The target was a transposase IS200-like domain-containing protein.

Target sequence: MSADHIHFFLNLRDHIKLYHWQTHIYARHIATDKMLETFEKSIDSFVEIYIGKYGRPKITGKNAEITLHNLTEPGVIRVINAAIKYLQGPLTKSLKAAADTDLINIRDEMIAELNQLLYLFTLH

Starting minibinder sequence: MKSRKEQVREAIEEAKRLAEKVGAGYGAFFFKVELMELDDEEYERAIRKYIRALREKERRRAQ

Every structure and outcome here reflects a computed prediction of the interface, and none was measured in a lab.

The first candidate, with the binder edit L35A, was far inferior by the score to the starting design, which remained the baseline. L35, on the binder's second helix, had rested against the target's H15, H69 and V79. With alanine there, the binder could not be placed reliably, suggesting that a methyl group was too short to replace the leucine's packing.

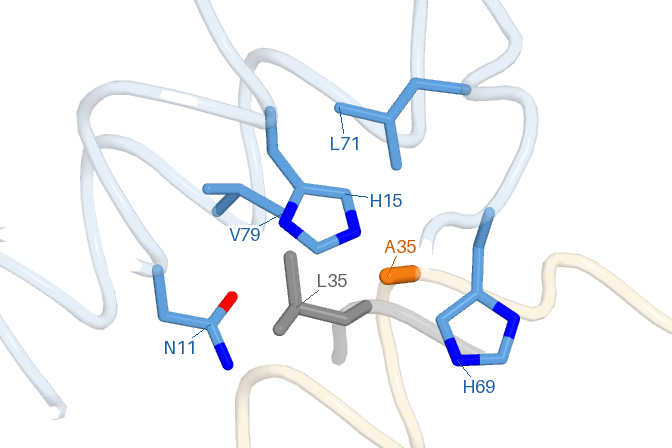
L35A beside target H15, H69 and V79, with the old side chain in gray, the new one in orange and target residues in blue. These views use one predicted model apiece and draw its polar contacts as dashes; the text counts only contacts that most of the models share.

G25D was superior by the score and became the baseline. The glycine, in a binder loop, had made no consistent contact with the target. Aspartate lay against target P90 and K93 and formed a salt bridge with the lysine, which probably gave the loop an anchor it had lacked.

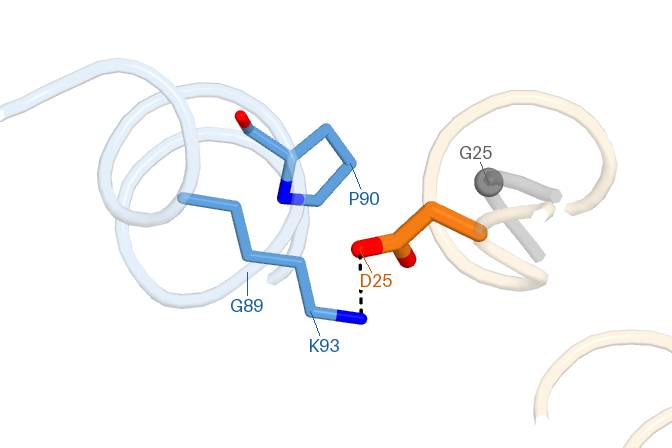
G25D with target G89, P90 and K93.

Made on top of G25D, L35A scored as far inferior and was dropped. The binder adopted another pose, in which A35 met target Y86 instead of the leucine's partners H15, H69 and V79. The added aspartate apparently could not make up for the missing leucine.

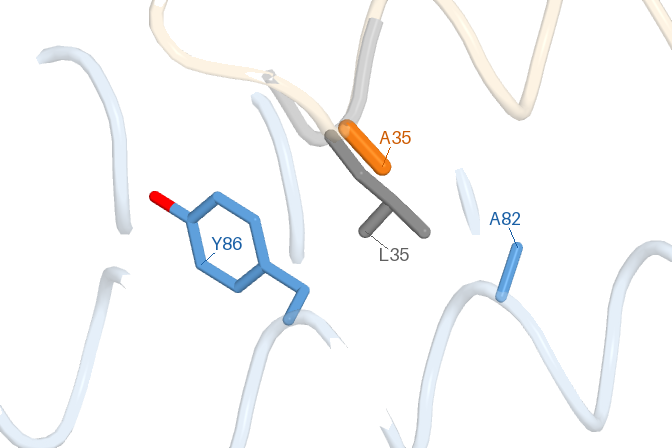
L35A near target A82 and Y86, with the old binder overlaid on the new pose.

The score rated D25V inferior to the baseline, so D25 stayed. Valine still touched target P90 but had no charge to pair with K93. Elsewhere, binder F31 and E37 gained packing on target V79 and G75, while binder A28, F30 and E34 lost theirs on target Y86, K85 and R78, respectively. The missing salt bridge was a likely cause, though these other changes may have contributed.

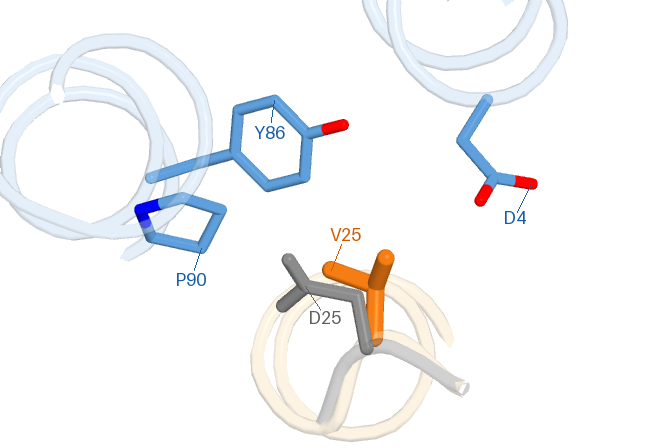
D25V with target D4, Y86 and P90, the old binder superimposed on the new pose.

E34L gave a candidate far inferior by the score. In the baseline, E34 of the second helix lay against target R78 and A82 and formed a salt bridge with the arginine. The leucine variant had no dependable pose, which suggested that a nonpolar side chain could not stand in for the charge pair.

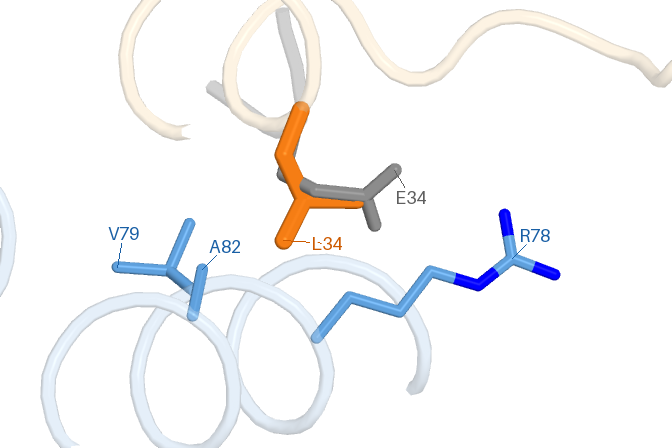
E34L among target R78, V79 and A82.

D25W+M36H came out far inferior to the baseline. Tryptophan removed the charge that had paired with target K93, and histidine replaced a flexible second-helix methionine that had touched target H69. The prediction settled on no clear arrangement, and the cost could not be divided between the edits.

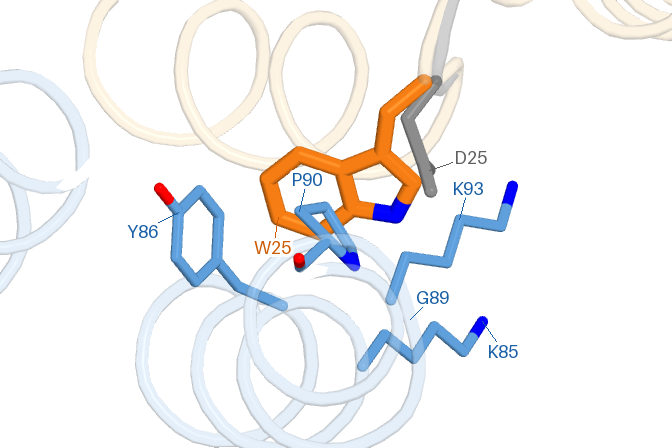
D25W near target Y86, P90 and K93, with the variant overlaid on the earlier design's pose.

By the score, F30Y+F31M was far inferior. On the second helix, F31 had nestled among target F8, N11, L12, A82 and A83, while F30 had covered target A82 and K85. The binder now sat differently, with Y30 on target H69 and M31 on target N11, H15 and V79. Losing an aromatic ring from a largely nonpolar pocket was a plausible cause, but neither edit was tried alone.

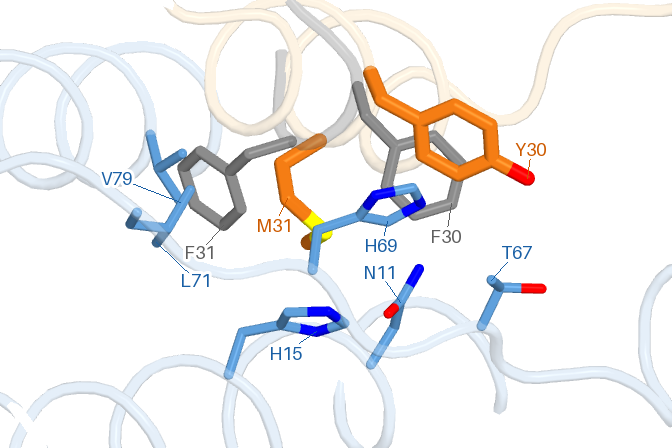
F30Y+F31M with target N11, H15, H69 and V79, the old binder overlaid on the new pose.

E37T proved inferior by the score. From the loop after the second helix, E37 had packed against target L71 and T72, hydrogen-bonded to the backbone and side chain of T72, and formed a salt bridge with target R78. Threonine only grazed target D4, in a changed pose. It probably lacked both the reach and the charge to hold that network.

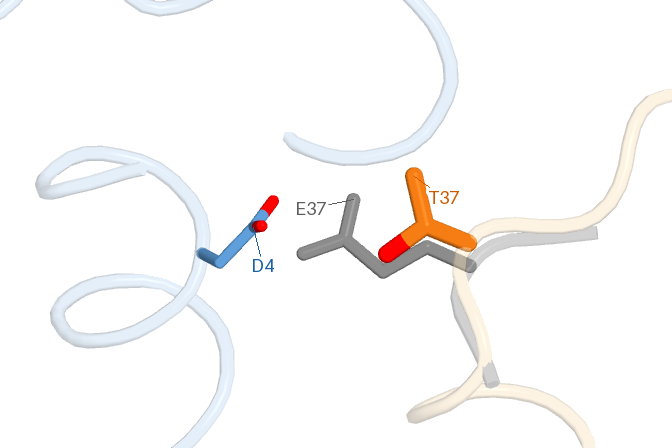
E37T and target D4, with the old binder superimposed on the new pose.

With A28W, the candidate scored as far inferior to the baseline. The small A28 of the second helix had fitted against target Y86, whereas the tryptophan variant could not be positioned with confidence. The helix likely approached the target too closely here to admit a large ring system.

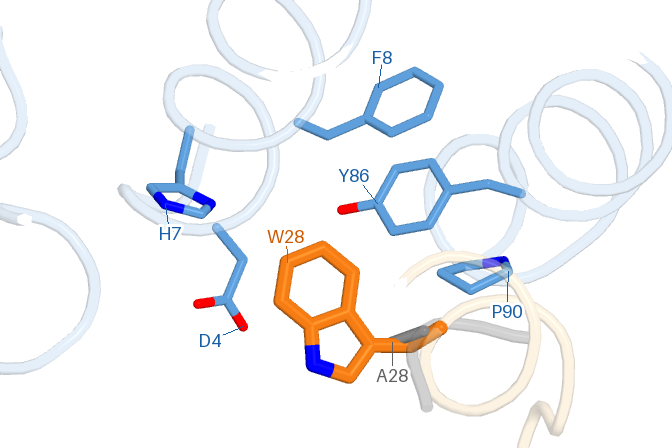
A28W with target D4, H7, F8, Y86 and P90.

E37D was far inferior by the score. Aspartate kept the negative charge but held no lasting contact with the target, giving up the glutamate's interactions with target L71, T72 and R78. The two side chains differ by just one methylene group, so charge alone seemed insufficient without the length to deliver it.

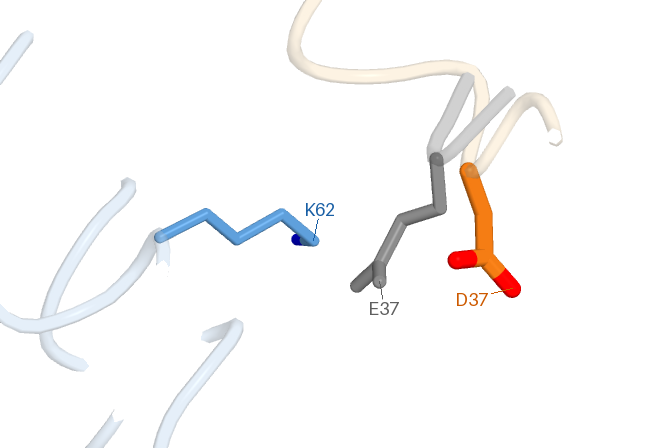
E37D and target K62, with the old binder overlaid on the new pose.

The score marked A28W+M36H as far inferior. H36 kept the methionine's contact with target H69, but W28 only brushed target D4, H7, N63 and Y86, where alanine had sat against Y86. The pose shifted, and binder F30 came away from target A82 and K85. Since A28W had been very costly alone, the tryptophan could have accounted for this result.

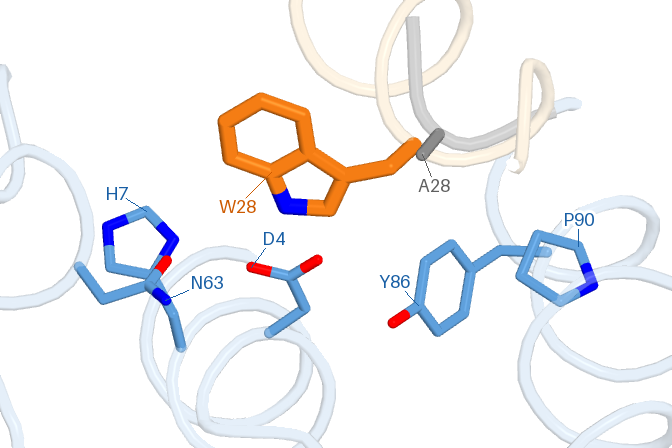
A28W with target D4, H7, N63 and Y86.

A28K+K32R scored as inferior to the baseline. K28 retained the contact with target Y86 and added packing and a salt bridge with target D4. Further along the helix, R32 skimmed target H7, where K32 had had no regular partner. Binder D25, however, lost its salt bridge with target K93. The new charge pair may have come at the expense of a more useful one, though neither edit could be singled out.

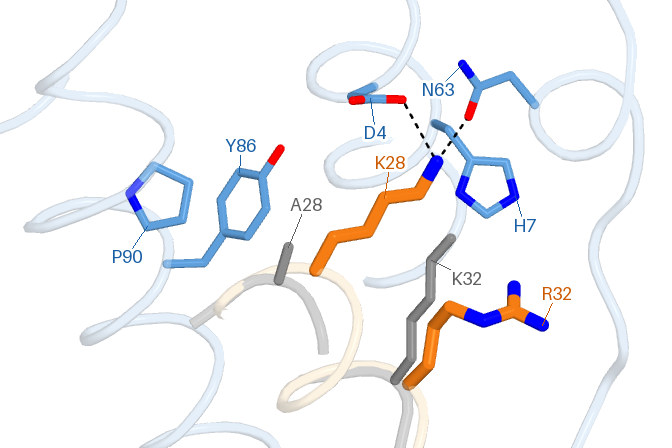
A28K+K32R near target D4, H7 and Y86.

Combining L35A+M36H produced a candidate far inferior by the score. The original neighbours had both touched target H69, with L35 also reaching target H15 and V79, and without them no trustworthy pose emerged. This resembled L35A alone, so it revealed little about histidine except that it offered no rescue.

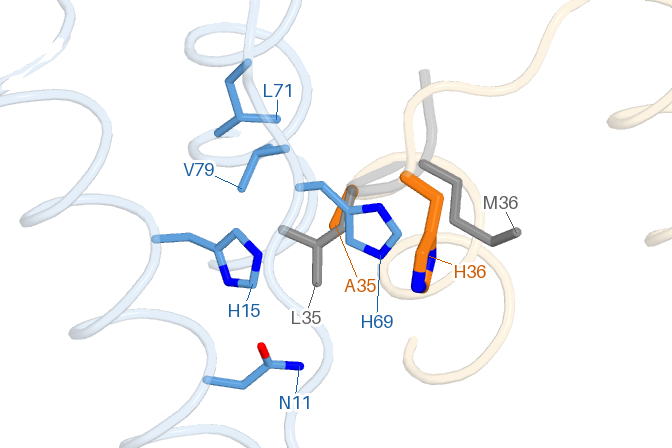
L35A+M36H beside target H15, H69 and V79, with the variant superimposed on the earlier design's pose.

Against the baseline, E34N was far inferior by the score. The glutamate's contacts with target R78 and A82 gave way to an uncertain placement of the whole binder. Asparagine is polar, but shorter and neutral. Together with E34L, this pointed to a need for a negative charge within reach of the arginine.

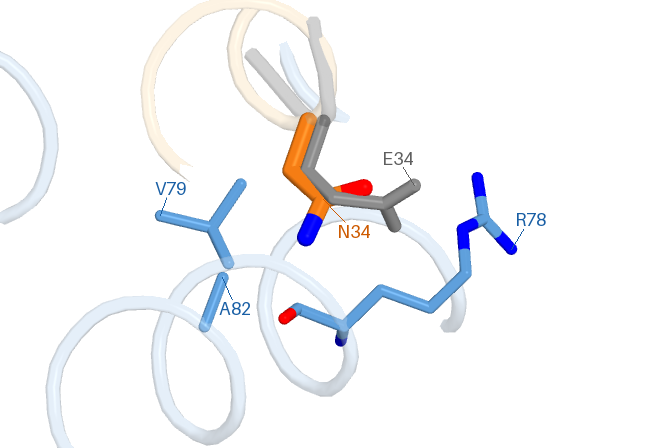
E34N with target R78, V79 and A82, the variant overlaid on the earlier design's pose.

L35N rated far inferior, leaving the G25D design as the baseline. Asparagine is close to leucine in shape, but it put a polar amide where a hydrocarbon had met target H15, H69 and V79, and the pose became unreliable. Taken with the alanine results, the position appeared to need both bulk and nonpolar character.

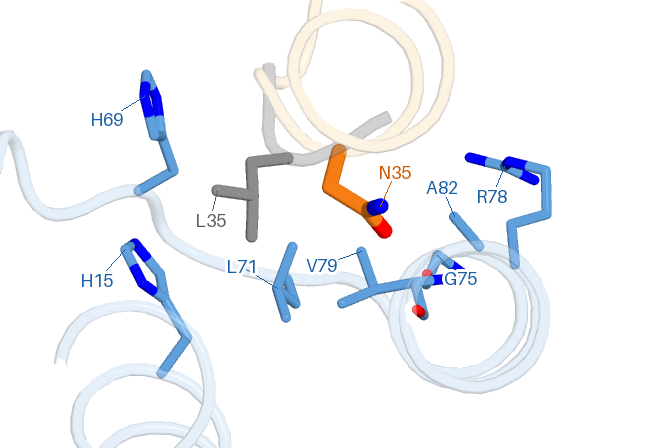
L35N among target H15, H69, L71 and V79, with the variant placed in the earlier design's pose.

F30E+R61Q was superior by the score, and both edits entered the baseline. Where F30 had leaned on target A82 and K85, glutamate formed a salt bridge with K85, although binder L35 lost touch with target H69. Position 61, on the binder's third helix, had no persistent target contact before or after. The new charge pair was the more visible explanation, but the edits were never separated, and both made the binder's net charge more negative.

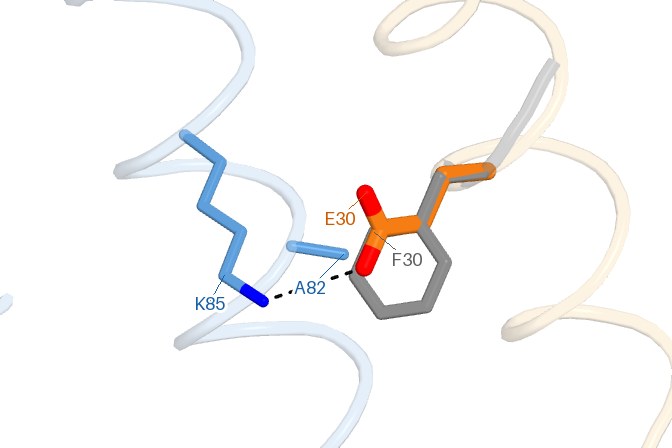
F30E with target A82 and K85.

The G27A candidate was far superior by the score, and the edit was kept. Glycine, early in the second helix, had made only glancing contact with target Y86 and P90. Alanine settled against target K85 and P90, while binder E34 lost its contact with target A82. The methyl group probably filled a small gap, and alanine's greater preference for helices may also have steadied this segment.

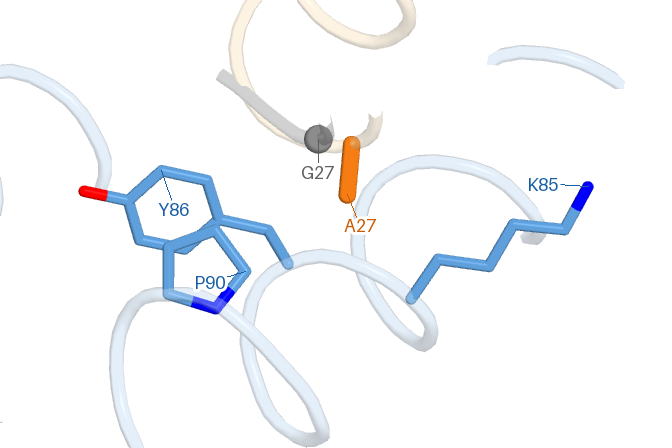
G27A with target K85, Y86 and P90.

The best design overall carried G25D+G27A+F30E+R61Q. It was far superior to the starting design by the score, and its interface was predicted with confidence.

Final sequence: MKSRKEQVREAIEEAKRLAEKVGADYAAFEFKVELMELDDEEYERAIRKYIRALREKERRQAQ

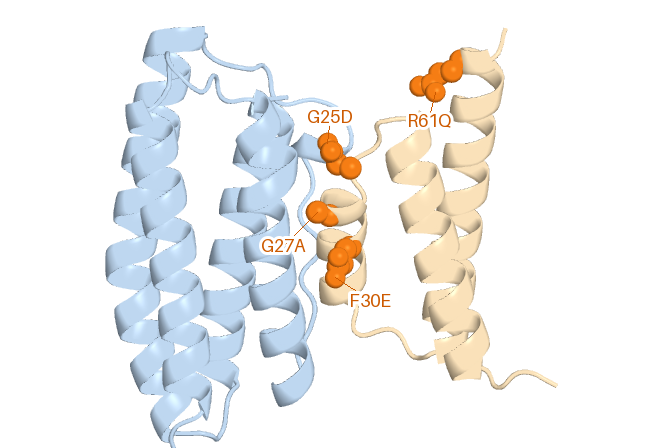
The whole final complex, with the target in pale blue, the binder in pale orange and the side chains changed by G25D+G27A+F30E+R61Q as orange spheres.

Against this target, the predictions favored a helix with a closely fitted nonpolar face, bordered by acidic side chains that met the target's basic ones. Binder D25 paired with target K93, and binder E34 and E37 both paired with target R78. Position 37 seemed to need the full length of glutamate, which also hydrogen-bonded to target T72. Binder E30 paired with target K85, though its benefit was seen only alongside R61Q.

On the nonpolar face, the predictions favored leucine at binder position 35, against target H15 and V79, and alanine at binder positions 27 and 28, against target K85, P90 and Y86. The best design also kept F31 in the pocket around target F8, L12 and A83, and M36 against target H69, although neither was edited alone.

The changes to avoid, by these predictions, were removing the charge at binder position 25 or 34, shortening E37, making L35 small or polar, and putting a bulky ring at position 28.